# Editing a minibinder against a DDE-type integrase/transposase/recombinase

How does a helical binder cover a sheet where oily side chains lie beside charged and polar ones? It has to bury the former while leaving the latter a partner or access to water. The target posing this problem is a DDE-type integrase/transposase/recombinase from Fructobacillus fructosus, possibly a single domain of it, and the minibinder has 82 residues.

Target sequence: MTKKYRKPVTEVLYAQGPNLIKQLDDQSGVWSADVTYIRVPSGQYMYFGTVYDPENRKVLAHKLSPIRDGRFVSDILVEALKRHQKPAYLHTDMGSEYTSSVFENLLATNHIRHSYS

Starting binder: EFSFDDFLELAKELARELRQILKDVKGEDQREAVRQVLKQALKKIITKIFDSGDEEADEKIDKAVDAINDFLDENEKEEKEE

This is the structural model for those sequences.
């Protein structure tokens, strides 16, 4: 079998998409954000969003909502920024909420580097 | 530094938030939904914060579940003050 498996064009598209925190000596100034879905017994889904500081093991902000979009995750980050000194990096997955223009603009406005897992 | 006290405060805040979201669901159905959502949310947080392979994380989940039971009793008393 001589045909080599090739990566898709996504390799060409990164600019600041790679994992920026993997090579840091310490994780101070790094926040992480995540959204998970939670099943409610009534058959509804709830989305649980967090911003947390893994170095200090603290949840800095959280929100529950039936809606998962860029504004949802941006509101959580705003709450964390209100109460804590901003990080140098925010680490997330590549979910559409975190790659939304509203969220990316919020990071850029606050001079926070976006790191992706 | 362990932030278990912060974790318990998170659980209390989540319970209050859930009661607001689920205000049209009453009685035992609301309580069960709050318990199940809290358990799932706390498990996700502990797995992320303490690395999913940490045996200490399992103990913290058990303690948080016990605290949720106590918090639900206290929260119900506060909500029925009228």
């Amino acid at each position: 079998m001589t045909k080599k498996y090739r990566k898709p064009v996504t390799e060409v598209l990164y600019a600041q998409g790679p994992n920026l925190i993997k090579q840091l000596d310490d994780q101070s100034g790094v926040w992480s954000a995540d959204v998970t879905y939670i099943r409610v017994p009534s058959g509804q889904y709830m989305y649980f969003g967090t911003v947390y500081d893994p170095e200090n093991r603290k949840v800095l902000a959280h929100k529950l909502s039936p809606i998962r979009d860029g504004r949802f995750v941006s509101d959580i980050l705003v709450e964390a920024l209100k109460r804590h000194q901003k990080p140098a990096y925010l680490h997330t997955d590549m979910g559409s909420e975190y790659t939304s223009s509203v969220f990316e603009n919020l990071l850029a406005t606050n001079h926070i580097r976006h790191s992706y897992s | 530094e362990f932030s278990f006290d912060d974790f318990l405060e998170l659980a209390k805040e989540l319970a209050r938030e859930l009661r607001q979201i689920l205000k049209d669901v009453k009685g035992e159905d609301q309580r069960e939904a709050v318990r199940q959502v809290l358990k799932q949310a706390l498990k996700k947080i502990i797995t992320k914060i303490f690395d999913s392979g940490d045996e200490e994380a399992d103990e913290k989940i058990d303690k948080a579940v016990d605290a949720i039971n106590d918090f639900l009793d206290e929260n119900e008393k506060e909500e029925k003050e009228e």

All structures and outcomes here come from computation, and none from experiment.

Initially, the binder's first helix lies along the target's Val59, His62 and Leu64, while its second runs from the target's Pro41 past Ile38 and Phe48 to Tyr52 and Arg57. Each mutant is made from, and compared with, the working design, meaning the best so far.

## Mutant 1

Changing lysine 48 to arginine presumably leaves the binder on par with the working design. In the second helix, lysine rests against the target's Tyr52. Arginine keeps that contact and adds a salt bridge to the target's Asp34, perhaps too exposed to water to pay off. Lysine stays.

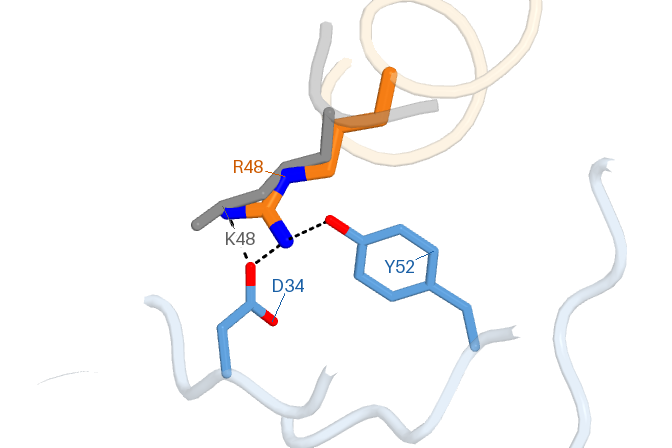
Lysine 48 to arginine beside the target's Asp34 and Tyr52, with the old side chain gray, the new one orange and target residues blue. Here and below, any dashes link polar atoms that lie close in one sampled model; the text goes by what most predictions agree on, which may be fewer bonds.

## Mutant 2

Against the target, the lysine 48 to glutamine mutant is predicted to perform as well as the working design. Glutamine still touches the target's Tyr52 and hydrogen-bonds to its Thr50, while binder Ile49 picks up the target's Val59. A neutral polar group apparently serves here too, but the edit is not kept.

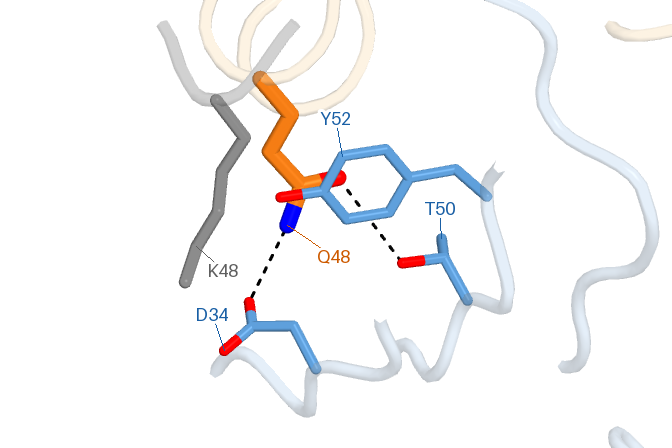
Lysine 48 to glutamine, with the target's Asp34, Thr50 and Tyr52.

## Mutant 3

Introducing glutamine 40 to tryptophan and lysine 48 to tryptophan lowers predicted affinity. Gln40, in the second helix, had lain against the target's Ile38 and hydrogen-bonded to its Arg39 backbone. The mutant cannot be placed reliably. Either bulky ring could crowd its polar surroundings, and both are dropped.

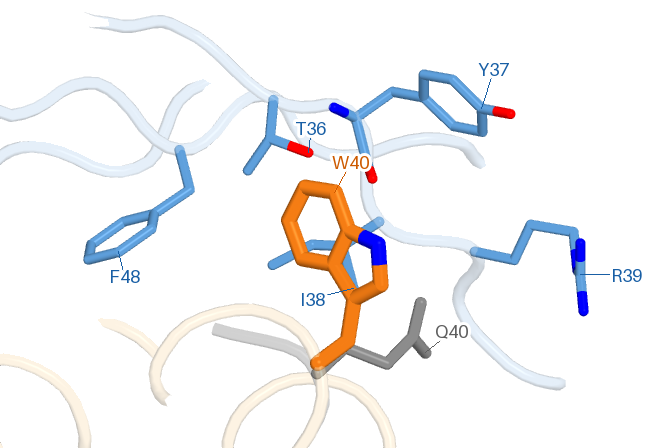
Glutamine 40 to tryptophan, overlaid on the earlier pose near the target's Ile38 and Arg39.

## Mutant 4

Changing serine 3 to asparagine, leucine 14 to tyrosine and leucine 18 to histidine would probably compromise binding. Ser3 sits in a loop without lasting target contact. In the first helix, both leucines touch the target's Leu64, and Leu14 also meets its Phe48 and His62. No dependable pose emerges, possibly because polar rings suit this oily patch poorly. None of the edits is kept.

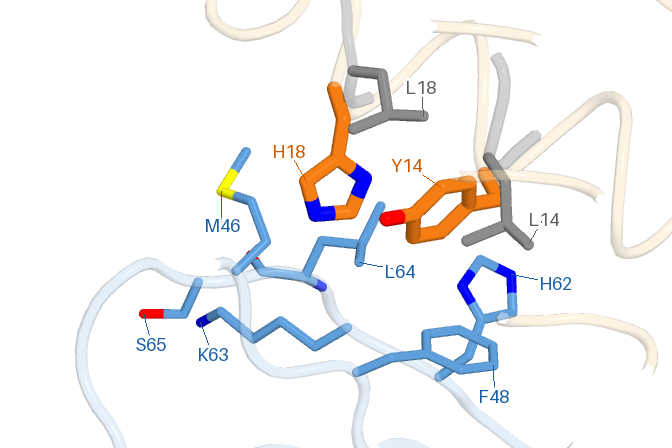
Leucine 14 to tyrosine and leucine 18 to histidine, overlaid on the earlier pose near the target's Phe48, His62 and Leu64.

## Mutant 5

The isoleucine 21 to phenylalanine mutant engages the target more strongly than the working design in the model. This first-helix position trades the target's Leu64 for Gln44 while holding Met46. The broad ring may cover that edge of the sheet better, outweighing contacts lost by binder Leu14 and Glu17. Phe21 is carried forward.

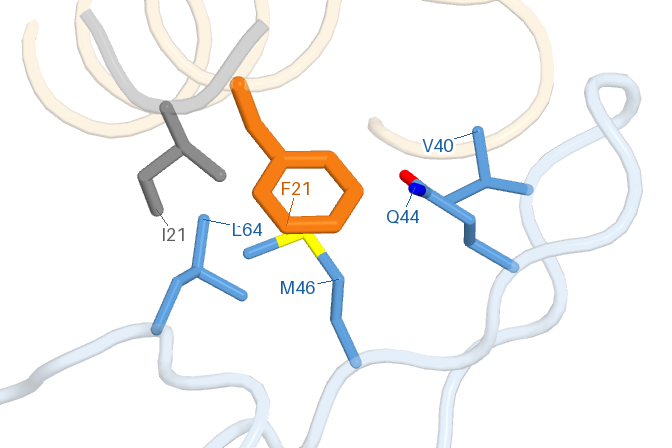
Isoleucine 21 to phenylalanine, with the target's Gln44, Met46 and Leu64.

## Mutant 6

With leucine 10 to glutamate and glutamate 17 to leucine installed, the design is expected to be a far inferior binder. In the first helix, Leu10 had covered the target's Val59 and His62, and Glu17 had touched its Leu64. The pose becomes uncertain. A charge beside valine could be costly, but the edits cannot be separated here, and both are discarded.

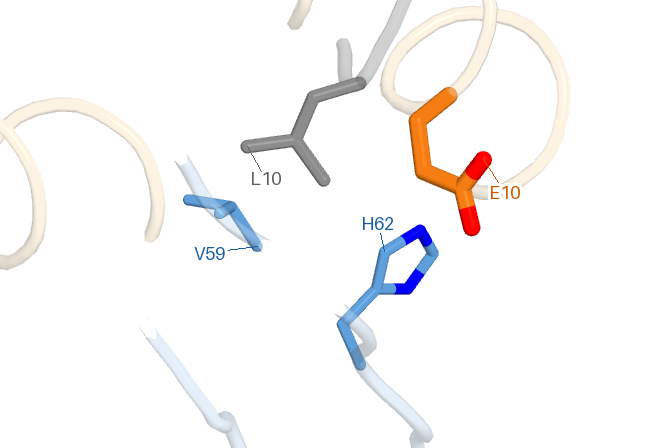
Leucine 10 to glutamate, overlaid on the earlier pose by the target's Val59 and His62.

## Mutant 7

Together, glutamate 13 to serine, alanine 41 to leucine and lysine 48 to arginine presumably make the binder superior to the working design. Ser13 preserves the first helix's hydrogen bond to the target's His62. Leu41, in the second helix, reaches the target's Ile38 as well as Phe48, plausibly filling space that alanine left. Arg48 keeps the salt bridge that lysine by now makes with the target's Asp34, and hydrogen-bonds to its Tyr52.

Binder Glu17 also regains a hydrogen bond to the target's Leu64 backbone. Arginine alone was neutral earlier, but no single edit can claim the gain. All three are carried forward.

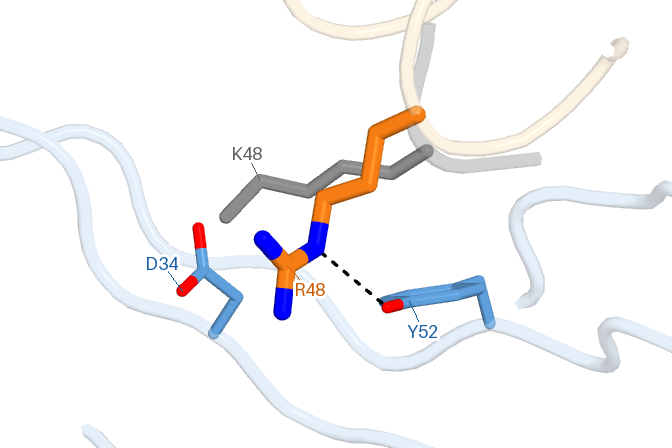
Lysine 48 to arginine, with the target's Asp34 and Tyr52.

## Mutant 8

The leucine 14 to valine mutant is computed to perform worse against the target than the working design. Valine still meets the target's Phe48 and His62, but the pose shifts and binder Leu22 comes onto the target's Val40. The shorter side chain may force the helix to resettle. Leucine stays.

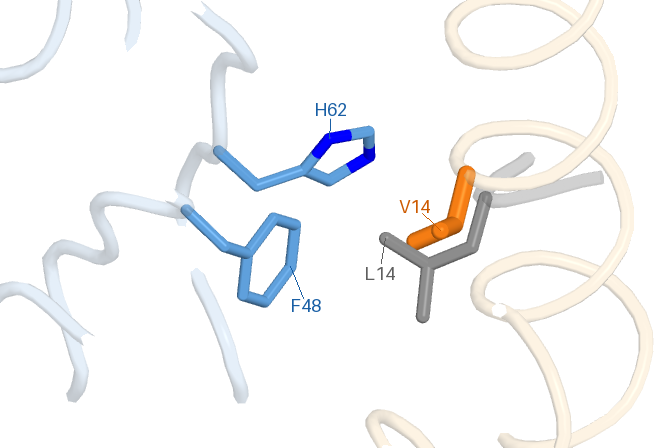
Leucine 14 to valine, with the target's Phe48 and His62.

## Mutant 9

Introducing valine 37 to methionine and leucine 41 to phenylalanine reduces predicted affinity. Both second-helix residues reach further: Met37 adds the target's Ile38 and Pro41 to Val40, and Phe41 adds its Thr36 and Leu64. Meanwhile binder Leu14 loses the target's His62, and binder Glu17 its Lys63. The extra bulk may lever the first helix away. Neither edit is kept.

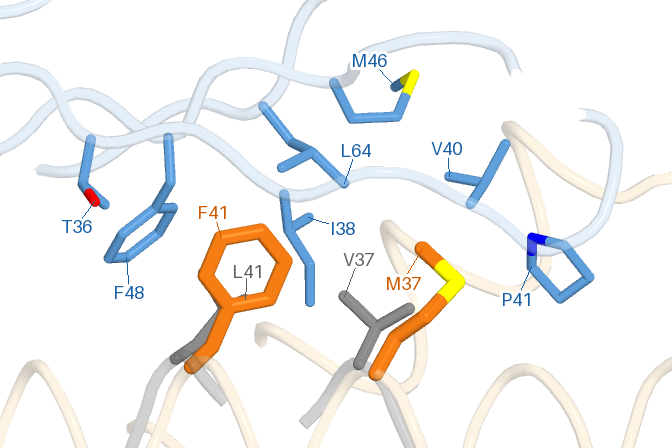
Leucine 41 to phenylalanine and valine 37 to methionine, with the target's Ile38, Val40, Pro41 and Phe48.

## Mutant 10

If glutamate 17 to leucine were made alone, binding would probably be severely compromised. Glutamate lies against the target's Lys63 and Leu64 and hydrogen-bonds to His62 and the Leu64 backbone. Leucine cannot make those bonds and only grazes the strand. This polar anchor looks important, and its loss could suffice to explain mutant 6. Glutamate stays.

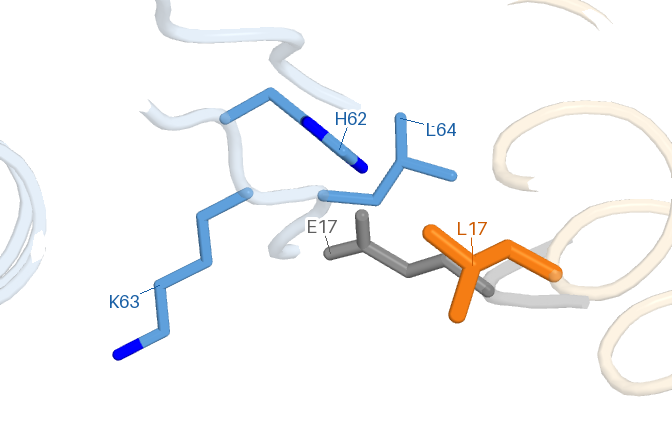
Glutamate 17 to leucine, with the target's His62, Lys63 and Leu64.

## Mutant 11

The leucine 14 to isoleucine mutant is predicted to engage the target more strongly than the working design. Its partners remain the target's Phe48 and His62, so contacts do not explain the gain. Isoleucine branches like valine but retains leucine's volume, which may give a closer fit. Ile14 is carried forward.

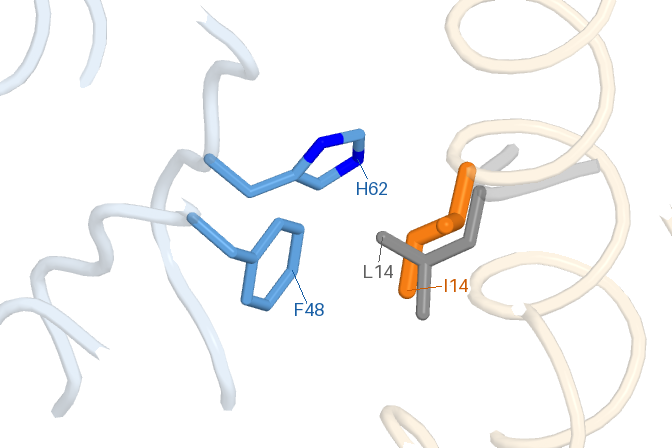
Leucine 14 to isoleucine, with the target's Phe48 and His62.

## Mutant 12

With leucine 41 to phenylalanine installed alone, the design is expected to prove a much poorer binder. Leucine had fitted against the target's Ile38 and Phe48, whereas the mutant finds no reliable pose. As mutant 9 suggested, a rigid ring seems too large here. Leucine stays.

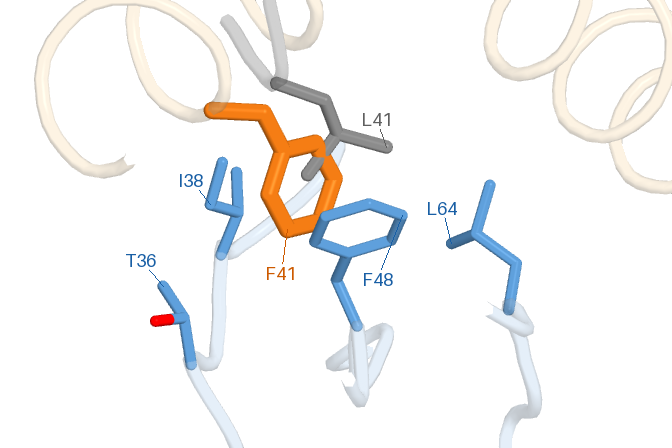
Leucine 41 to phenylalanine, with the target's Thr36, Ile38, Phe48 and Leu64.

## Mutant 13

Leucine 41 to methionine presumably makes the binder inferior to the working design. Methionine touches the same target residues, Ile38 and Phe48, so the contacts offer no reason. Its flexible, unbranched chain may fill the space less snugly. The edit is dropped.

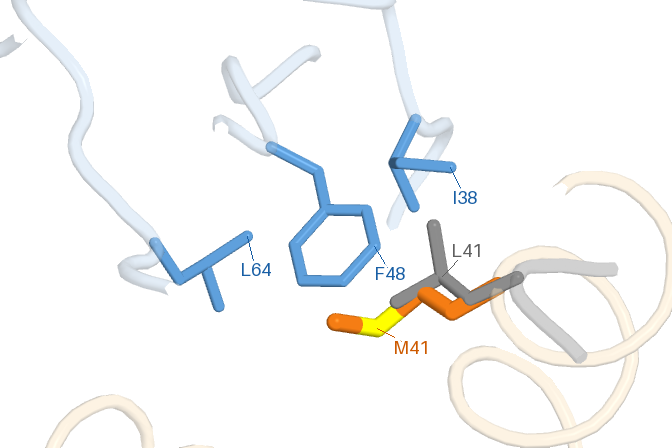
Leucine 41 to methionine, with the target's Ile38, Phe48 and Leu64.

## Mutant 14

Against the target, the isoleucine 45 to proline mutant performs far worse than the working design in the prediction. Ile45 had rested on the target's Phe48, and no trustworthy pose remains. Proline lacks the backbone amide hydrogen that a helix needs and probably distorts the second helix. Isoleucine stays.

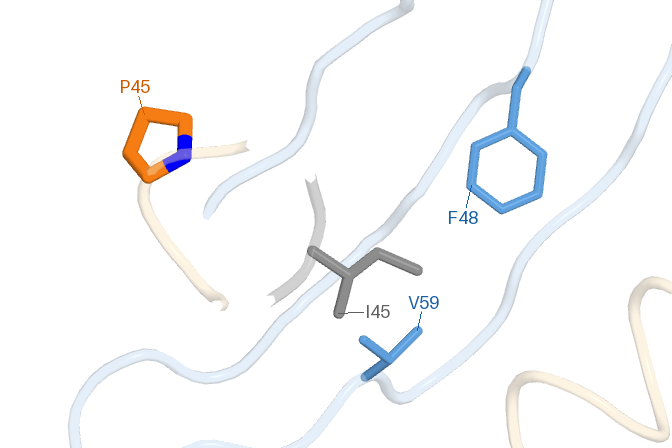
Isoleucine 45 to proline, overlaid on the earlier pose by the target's Phe48 and Val59.

## Mutant 15

Introducing isoleucine 49 to tyrosine lowers the computed affinity. Late in the second helix, isoleucine sits against the target's Tyr52 and Arg57. Tyrosine loses Tyr52 and merely brushes Arg57 and Val59, suggesting that its ring cannot settle into the same space. It is not kept.

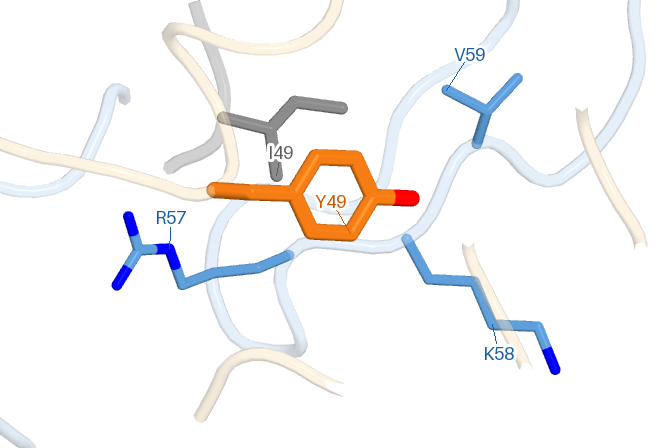
Isoleucine 49 to tyrosine, with the old binder overlaid on the new pose near the target's Arg57, Lys58 and Val59.

## Mutant 16

Changing glutamate 17 to aspartate, leucine 22 to valine and leucine 41 to lysine would probably impair binding greatly. The mutant has no convincing pose. Asp17 may fall short of the target's His62 and Leu64 backbone, Val22 may miss its Val40, and Lys41 would put a charge against its Ile38 and Phe48. Any could contribute, and all are discarded.

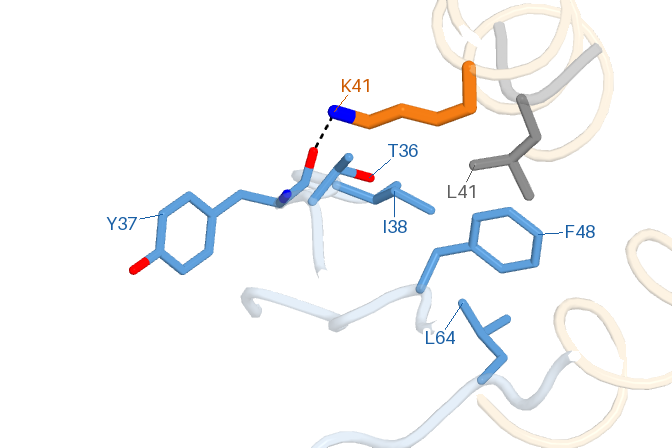
Leucine 41 to lysine, with the target's Thr36, Ile38, Phe48 and Leu64.

## Mutant 17

The mutant combining isoleucine 49 to leucine and aspartate 51 to glycine is modelled as engaging the target more strongly than the working design. Leu49 keeps the target's Tyr52 and Arg57, adds Lys58, and hydrogen-bonds to Arg57 through its own backbone. Loop position 51 has no lasting target contact before or after, though glycine could help the helix end adjust. The credit cannot be divided, and both are carried forward.

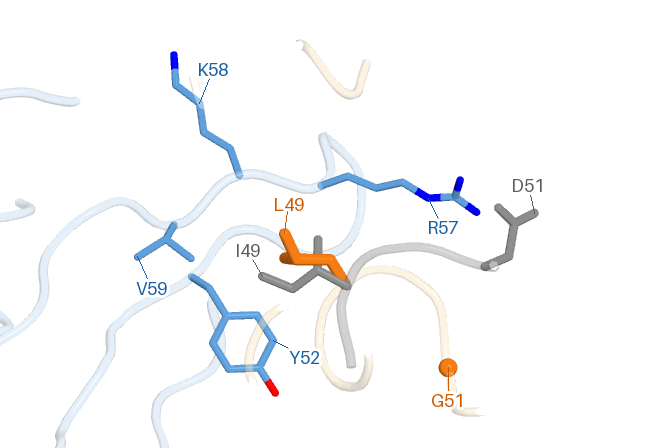
Isoleucine 49 to leucine and aspartate 51 to glycine, with the target's Tyr52, Arg57 and Lys58.

## Mutant 18

With phenylalanine 2 to arginine and leucine 49 to glutamate installed, the design is predicted to be a far weaker binder. Arg2, at a loop position previously without steady contact, skims the target's like-charged Arg57. Glu49 still touches the target's Tyr52 and Arg57, but loses Lys58 and the backbone hydrogen bond and gains no salt bridge. Binder Val37, Ile45 and Arg48 also lose contacts, suggesting a loosened second helix. Either edit may be responsible, and neither is kept.

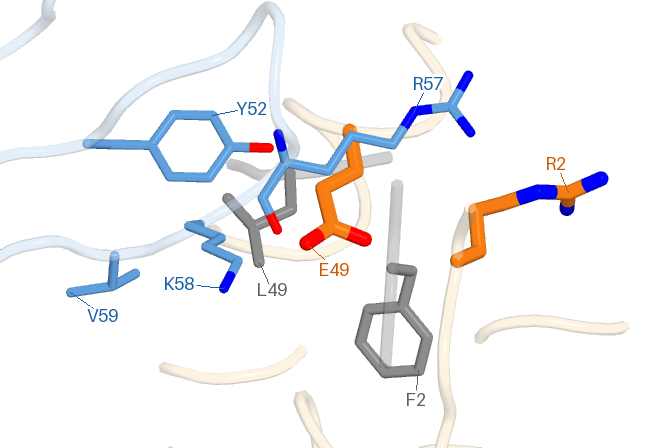
Leucine 49 to glutamate and phenylalanine 2 to arginine, with the target's Tyr52, Arg57 and Lys58.

## Mutant 19

For binding the target, leucine 18 to phenylalanine presumably leaves the binder inferior to the working design. The ring keeps the target's Leu64 but exchanges Met46 for Ile38 and Val40. Binder Val37 loses the target's Val40, and binder Arg48 its hydrogen bond to the target's Thr36, so the ring may intrude on the second helix. Leucine stays.

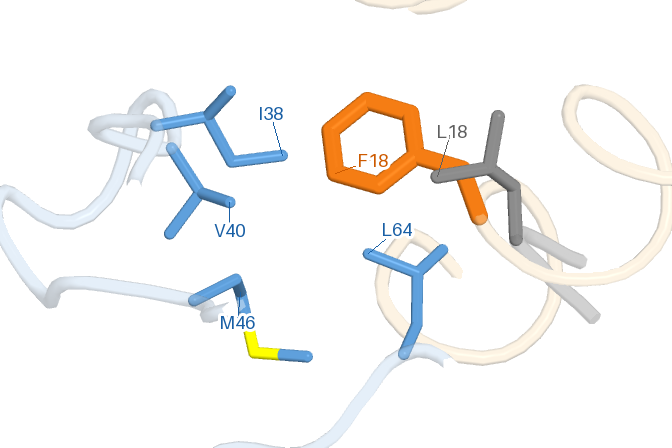
Leucine 18 to phenylalanine, with the target's Ile38, Val40, Met46 and Leu64.

## The final design

Mutant 17 is the best overall, carrying Ser13, Ile14, Phe21, Leu41, Arg48, Leu49 and Gly51. It is predicted to bind far better than the starting design, with a confidently modelled interface.

Final binder: EFSFDDFLELAKSIARELRQFLKDVKGEDQREAVRQVLKQLLKKIITRLFGSGDEEADEKIDKAVDAINDFLDENEKEEKEE

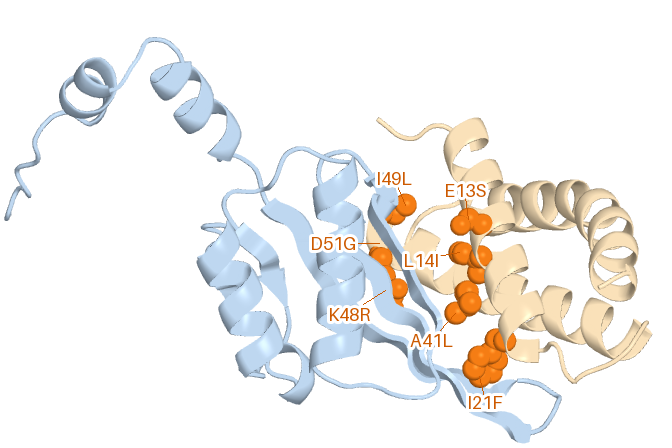
The final complex, with the target pale blue, the binder pale orange and side chains that differ from the start as orange spheres.

## What this target wants

The predictions favor medium-sized, branched aliphatic side chains over the target's Ile38, Phe48 and Leu64: isoleucine at binder position 14, leucine at 18 and 41, and isoleucine at 45. An aromatic ring is favored at binder position 21, toward the target's Gln44, Met46 and Pro66. Leucine at 49, tested together with glycine at 51, suits the target's Tyr52, Arg57 and Lys58.

Among polar residues, the predictions most clearly favor binder Glu17, which bonds to the target's His62 and Leu64 backbone. Serine or glutamate at binder position 13 can also reach that histidine. Position 48 accepts lysine, arginine or glutamine near the target's Asp34, Thr50 and Tyr52.

The predictions disfavor rings at binder positions 18, 41 and 49, valine at 14, methionine at 41, leucine at 17 and proline at 45. Charges at the oily positions 10, 41 and 49 also look risky, though they were tried only alongside other edits.